# A nanobody against the protease Prp

The target is the ribosomal processing cysteine protease Prp from Bacillota: MTTIIIRKDHEGIYRGFYCMGHAGYAKKRLFGTEPDILCAAISVLVQSTIGSLSQLAGEELKLTQNEETGFIKCDFQDVLQDKSVFLMDSMVFSLQNLSRQYGEQYLQVKIEEV

The starting nanobody, numbered sequentially along its chain: QVQLQESGGGLVQPGGSLRLSCAASGFRYELKGMSWVRQAPGEGREWVSSITGRDDRTYYADSVKGRFTIARDNVKNTLYLLMDSLKSDDTAVYYCAKIQIWLEDLPQYSYWGQGTQVTVSS

The predicted pose of the binder on its target:
Amino acid sequence: MTTIIIRKDHEGIYRGFYCMGHAGYAKKRLFGTEPDILCAAISVLVQSTIGSLSQLAGEELKLTQNEETGFIKCDFQDVLQDKSVFLMDSMVFSLQNLSRQYGEQYLQVKIEEV
Amino acid sequence: QVQLQESGGGLVQPGGSLRLSCAASGFRYELKGMSWVRQAPGEGREWVSSITGRDDRTYYADSVKGRFTIARDNVKNTLYLLMDSLKSDDTAVYYCAKIQIWLEDLPQYSYWGQGTQVTVSS
Repeated sequence: MTTIIIRKDHEGIYRGFYCMGHAGYAKKRLFGTEPDILCAAISVLVQSTIGSLSQLAGEELKLTQNEETGFIKCDFQDVLQDKSVFLMDSMVFSLQNLSRQYGEQYLQVKIEEV
Repeated sequence: QVQLQESGGGLVQPGGSLRLSCAASGFRYELKGMSWVRQAPGEGREWVSSITGRDDRTYYADSVKGRFTIARDNVKNTLYLLMDSLKSDDTAVYYCAKIQIWLEDLPQYSYWGQGTQVTVSS
């Protein structure tokens, strides 16, 4: 199962997000025991959004990764511009659609207040 | 368009002090995460200090800790490097750079200034 945590402050402003794969399910096994097609779709959505935020919108990002577990965390250093909020809304919308299509046992999208 | 312009370099004797400035323009709203990076003749670029844009956390290379102070003025969009107890090893061209991504806490830069020369000699 892949879990996407969307981080918002108490005013609902995006502060970042992080992704967790099946690392807890298979401690020392290969990452991605979930279906390859869903993993690929999630990866494209997340990486494309990070690229668009940094390269197209010019947002300052902090990225943290653990290659062994497939963990990725993206933290926003400032309040996002309107176009960057739209990019985040688009990513969340698309991930929620994937969750509905494949089932919550494979992908969950959650909001965390920070 | 982003522009970064350093100033305040010069010739100073060992033990002396200098204050470098970096005037920033073309940022959409406010001064963001910034670094000072230096390059001695014939050497690669060496990271000196960084300051975050959000909460003004500061970081220093071991070679300058206790002697250099990074600071900024968000009203003037100006970054500073206060250099005390200067040594001959501090002789370099000093650049300011705008941070785009912090990858594993290492800064990656989108824009660089032209540099200002600091020379420490007796």

All structures here were modelled, and the effects on binding are computed estimates that no experiment has tested.

## The CDR1 and CDR3 loops

Round 1 made the edit Q100->P in the binder's CDR3, which was predicted to diminish binding relative to the start. Neither design had a reliable placement on the target, so contacts could not explain the difference.

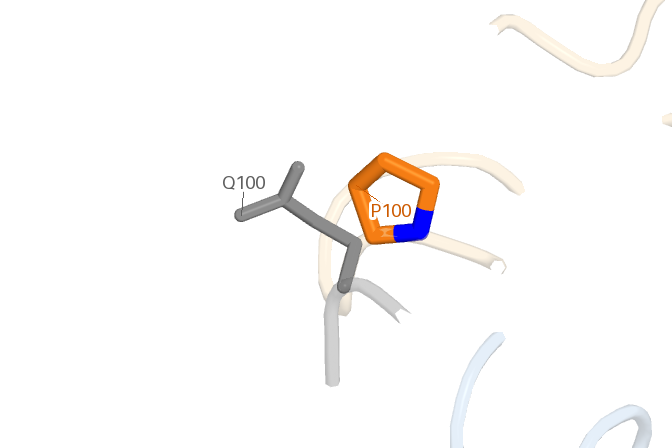
Q100->P, with the old side chain in gray and the new in orange; target residues, blue when shown, are too distant to appear. Throughout, dashed lines are the polar contacts of just the one model drawn; only those that persist from model to model count as bonds in the text.

Round 2 paired R28->W in CDR1 with E104->L in CDR3, and predicted affinity decreased. Two charged side chains became hydrophobic, and the binding mode stayed unclear.

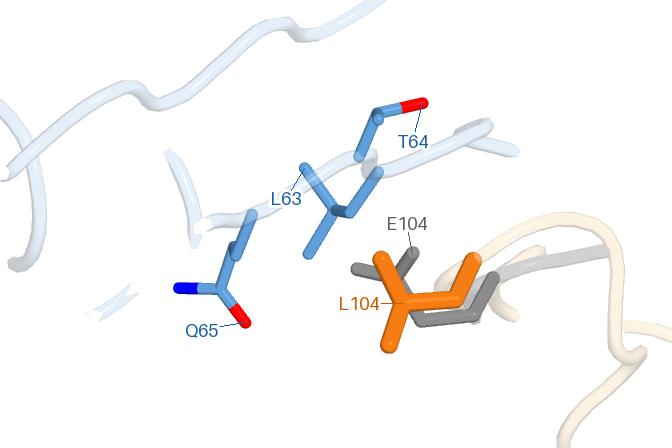
E104->L with target L63, T64 and Q65.

In round 3, R28->N with I99->M in CDR3 was expected to hurt. The pair removed a positive charge and replaced a branched side chain with a flexible one, leaving no dependable contacts to interpret.

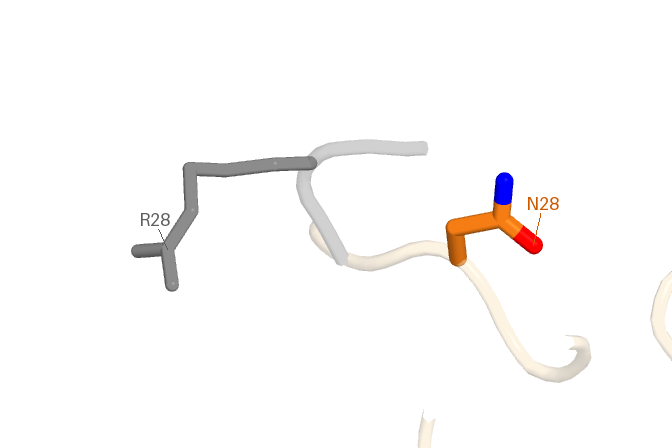
R28->N, with no target residue near enough to draw.

Round 4 tried D105->W in CDR3, and predicted affinity fell. Tryptophan offers far more surface to bury than aspartate, but the model gave it no trustworthy partner.

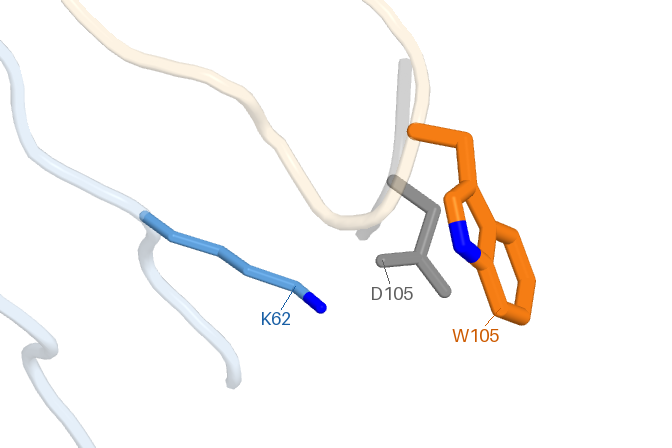
D105->W with target K62.

Round 5 combined Q100->G and W102->Y, which together were predicted to diminish binding. Both CDR3 side chains shrank, and the nanobody's position remained uncertain.

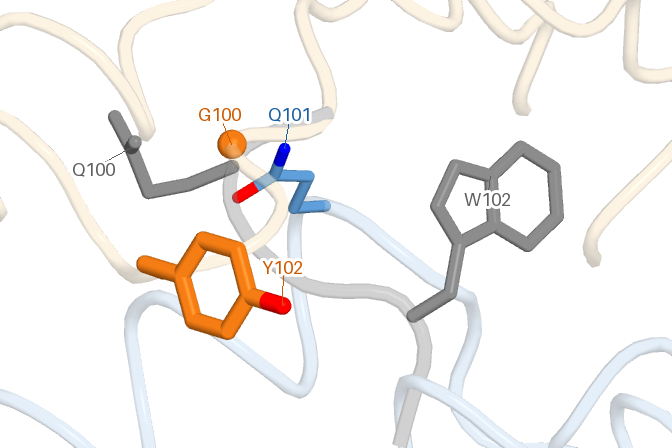
Q100->G and W102->Y with target Q101.

R28->T, alone in round 6, was expected to hurt. A small, neutral side chain replaced the arginine, again without a credible complex to explain the result. The start remained the best design so far.

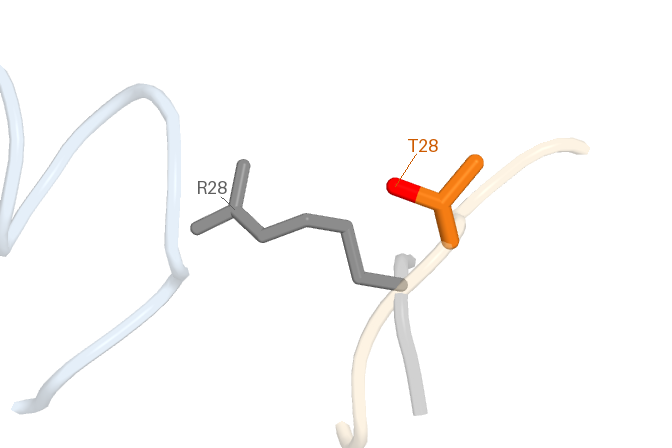
R28->T, with no target residue within drawing range.

Round 7 made L31->R in CDR1, and predicted affinity increased greatly. With leucine the nanobody had no convincing placement; with arginine it had one, in which R31 rested against target D78. A long, positive side chain probably suited this acidic loop residue better than a hydrophobic one. The edit was carried forward in the best design so far.

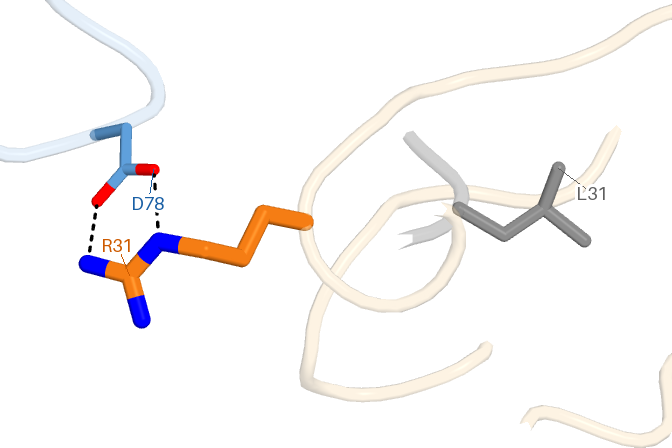
L31->R with target D78.

## The target's L61–T64 strand and nearby loops

In round 8, Q100->L with I101->F was predicted to diminish binding sharply. Binder Q100 had lain against target S54 and G58, hydrogen bonded to the backbone of target G58 and E59, and paired its own backbone with target L61. Binder I101 had nestled against S54 in the target's helix and L63 in its strand.

The variant could no longer be placed reliably. Leucine lacks glutamine's hydrogen-bonding amide, and phenylalanine may have been too bulky, but the two effects could not be separated.

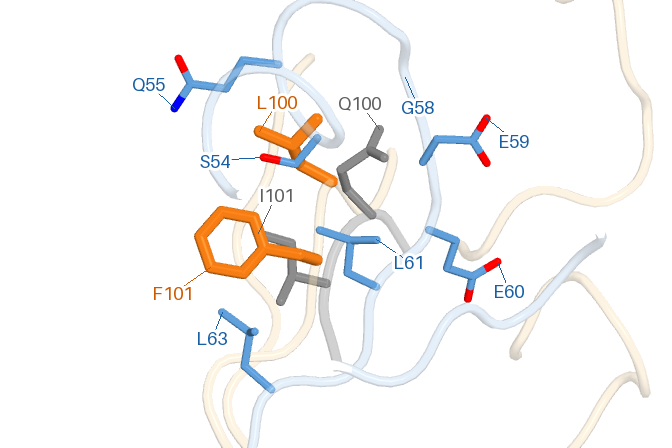
Q100->L and I101->F with target residues including S54, G58, E59, L61 and L63.

Round 9 joined R54->Y in CDR2 to W102->Y, and predicted affinity dropped steeply. Binder R54 had formed a salt bridge with target D78. Binder W102 had touched target E60, K62 and Q77 and hydrogen bonded to that E60, while its backbone paired with target L61 and L63. No clear binding mode remained, perhaps because of the lost charge, the smaller ring, or both.

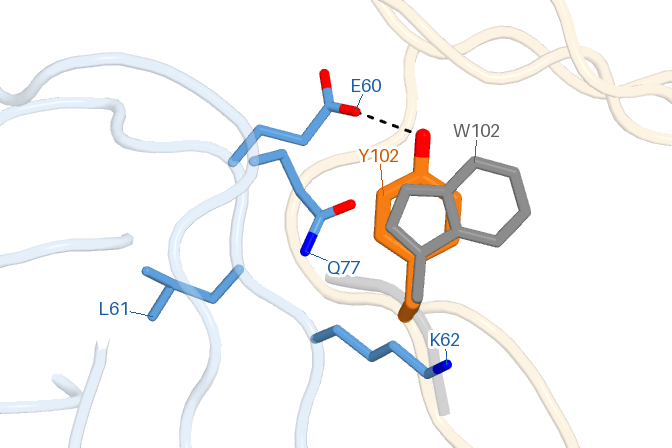
W102->Y with target E60, L61, K62 and Q77.

The edits of round 10, K32->R in CDR1 and Q100->G, were expected to hurt badly. Binder K32 had only grazed target E60, whereas Q100 had been closely engaged with the target's backbone. Glycine removes the side chain and loosens the loop, which might explain why the placement became uncertain, although the arginine could also have contributed.

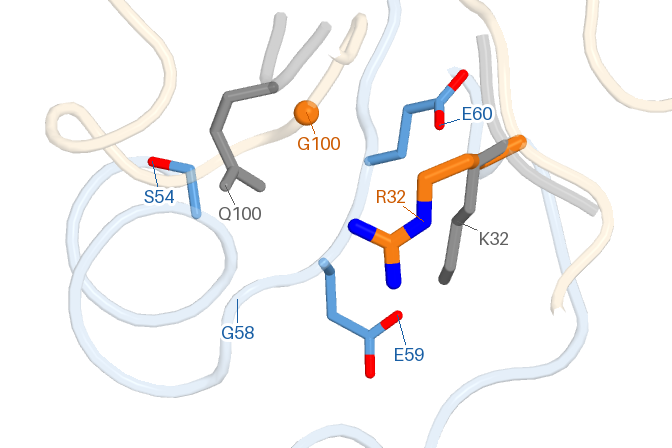
Q100->G and K32->R with target S54, G58, E59 and E60.

Round 11 tried R54->H with W102->Q, and predicted affinity decreased greatly. The model no longer settled on an interface. Histidine is short and mostly neutral, a poor substitute in the salt bridge to target D78. Glutamine can donate a hydrogen bond, but lacks the broad ring that had covered target E60, K62 and Q77.

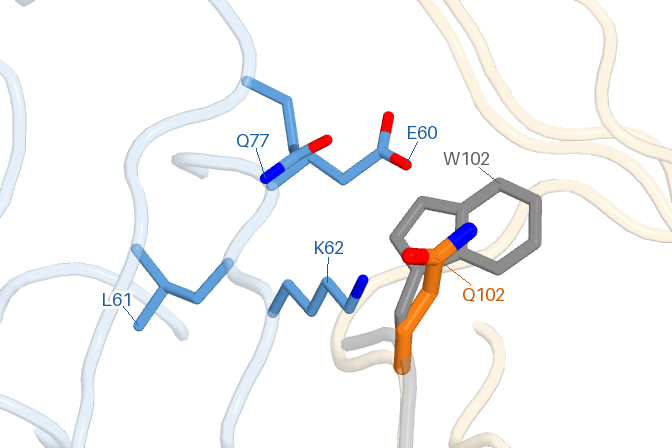
W102->Q with target E60, L61, K62 and Q77.

In round 12, Q100->N with W102->Y was predicted to diminish binding. Here the complex stayed well defined, and both residues kept their backbone pairing with the target strand. The shorter N100 hydrogen bonded to the side chain and backbone of target S54, but gave up the bonds to target G58 and E59. Binder Y102 still lay against target E60 and K62, but lost the hydrogen bond to E60 and the contact with target Q77.

Nearby, binder I101 gained contact with target L61, and binder E104 met target T64 and formed a backbone bond with target L63, while binder L103 lost its hold on that L63. The new contacts apparently did not make up for the lost ones.

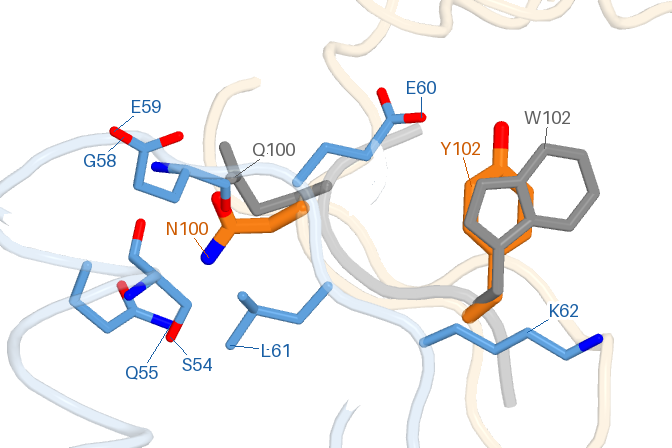
Q100->N and W102->Y with target residues including S54, G58, E59, E60 and K62.

Round 13 introduced G33->K in CDR1, which was expected to hurt severely. The glycine's backbone had hydrogen bonded to target E60, and with lysine the nanobody had no dependable position. A positive charge near glutamate looks attractive, but such a close backbone approach probably left little room for a long side chain.

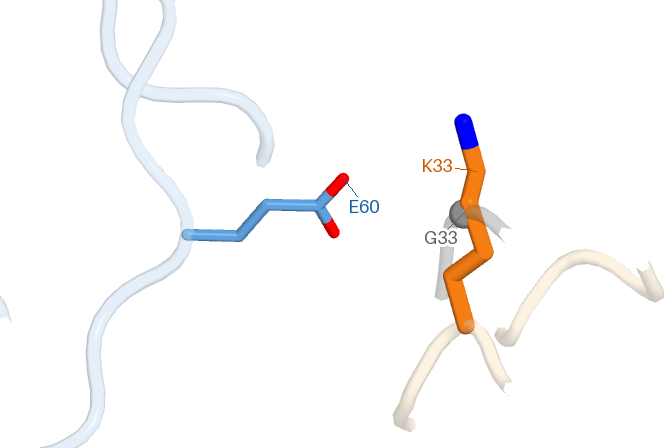
G33->K with target E60.

With W102->P in round 14, predicted affinity fell sharply. Proline has neither the indole that met target E60, K62 and Q77 nor a backbone NH to offer in strand pairing. Either loss could explain why the modelled interface became unreliable.

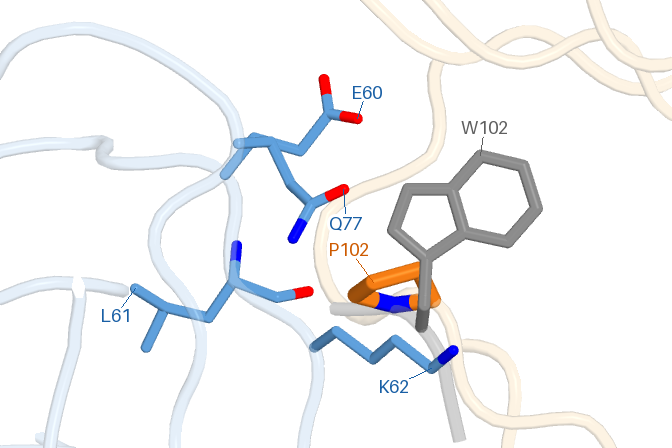
W102->P with target E60, L61, K62 and Q77.

## The three CDRs in and around the interface

Round 15 combined R28->P in CDR1 with L106->G in CDR3, and the pair was predicted to boost binding. Neither position made a lasting target contact before or after, so contacts did not explain the gain. A change in loop shape was possible, but neither edit could be credited alone. Both joined R31 in the best design so far.

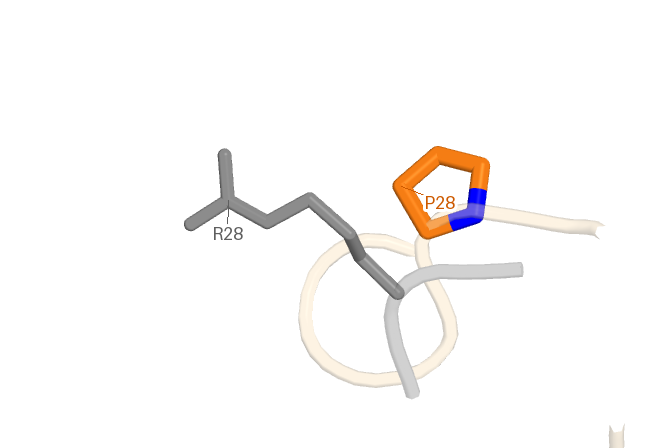
R28->P, with no target residue close enough to show.

In round 16, R54->K with W102->V was expected to hurt greatly. Binder R54, though near the like-charged target R15, had bridged to target D78 and hydrogen bonded to the backbone of target Q77. Lysine kept the charge with less reach and fewer hydrogen-bonding options, while valine removed the ring and its bond to target E60. Either change might have cost the variant its defined placement.

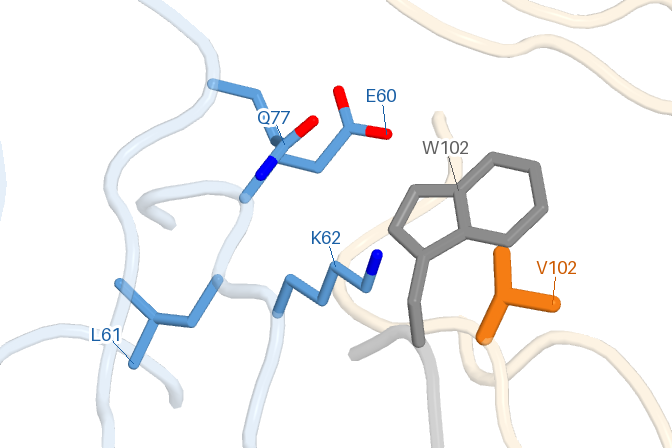
W102->V with target E60, L61, K62 and Q77.

Round 17 made Y29->F in CDR1 and R57->T in CDR2, and predicted affinity increased. One edit removed a hydroxyl and the other a positive charge. Neither the old nor the new residues consistently touched the target, which left the cause open. Both edits were kept in the best design so far.

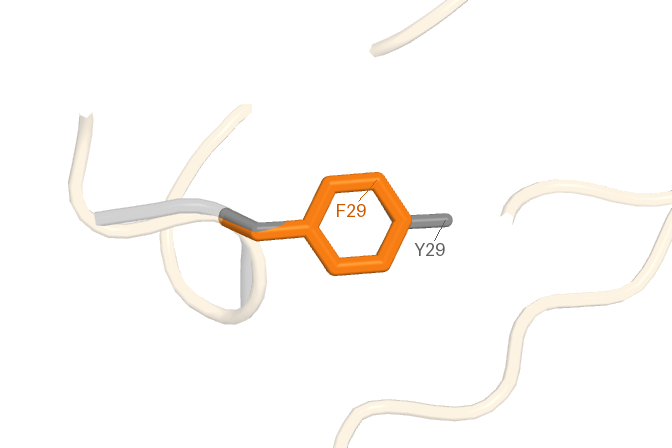
Y29->F, with no target residue near enough to appear.

R31->K and W102->F, paired in round 18, were predicted to diminish binding strongly. By then binder R31 both rested against target D78 and formed a salt bridge with it. The edits preserved charge and aromatic character, yet no reliable complex remained. Lysine lacks arginine's flat guanidinium group, and phenylalanine's ring cannot hydrogen bond to target E60, so either detail may have mattered.

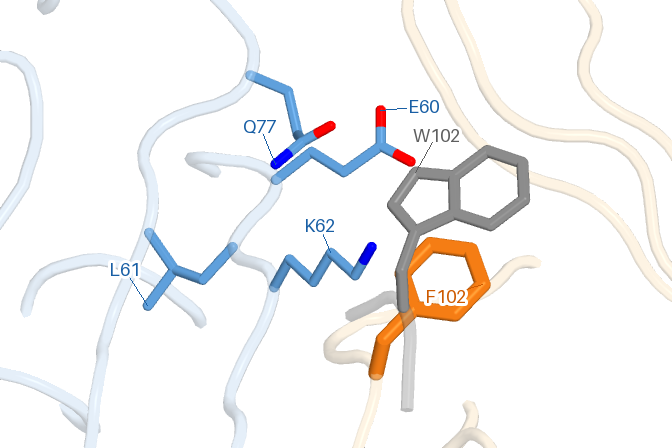
W102->F with target E60, L61, K62 and Q77.

Round 19 combined G33->K with I99->F, and predicted affinity decreased steeply. Binder I99 had only brushed target E60, the residue bonded by the backbone of binder G33, and the variant's placement was uncertain. The lysine alone had been very costly in round 13, so crowding at position 33 may have sufficed, whatever the phenylalanine did.

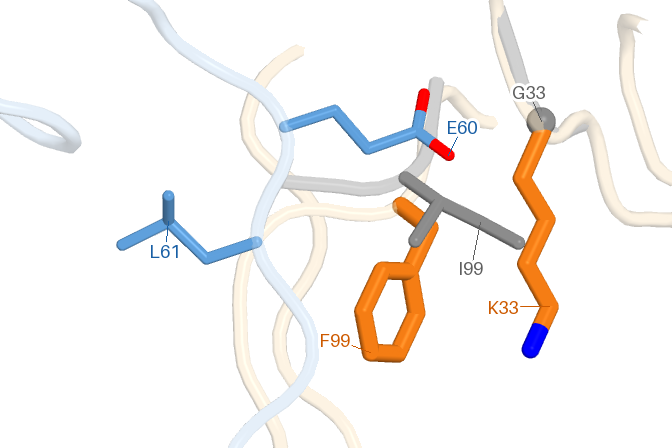
G33->K and I99->F with target E60 and L61.

## The interface as a whole

The best design overall came from round 17 and carried R28->P, Y29->F, L31->R, R57->T and L106->G. Its interface was modelled with confidence, and its predicted affinity was far above that of the start.

Its sequence: QVQLQESGGGLVQPGGSLRLSCAASGFPFERKGMSWVRQAPGEGREWVSSITGRDDTTYYADSVKGRFTIARDNVKNTLYLLMDSLKSDDTAVYYCAKIQIWLEDGPQYSYWGQGTQVTVSS

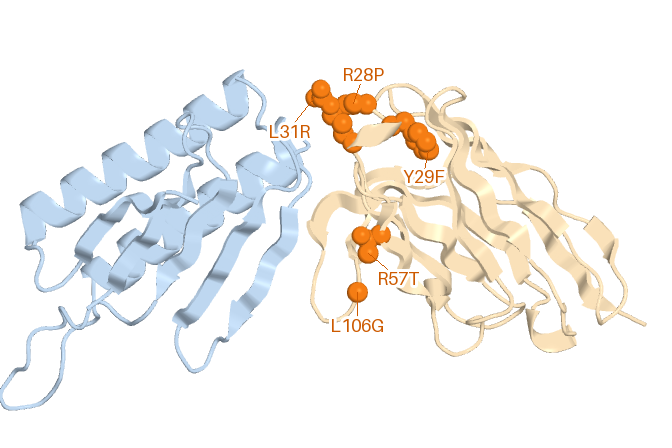
The final complex, with the target in pale blue, the binder in pale orange and the side chains that differ from the start as orange spheres.

The predictions favored a binder that pairs its CDR3 backbone with target L61 and L63. Along that stretch, they preferred glutamine at binder position 100, which in the final model hydrogen bonded to the backbone of target S54 and E59. The aliphatic binder residues I101 and L103 covered target L63, and W102 supplied a broad ring with a hydrogen-bond donor for target E60. Outside CDR3, they favored arginines at binder positions 31 and 54, both bridging to target D78, and glycine at 33, whose backbone also bonded to target E60.

Single edits supported the choices at 31, 33 and 102, while the preference for R54 and I101 rested on paired edits and that for L103 on its contact alone. The models argued against leucine at 31, lysine at 33 and proline at 102. Even conservative replacements of the main contact residues, tried in pairs, lowered predicted affinity.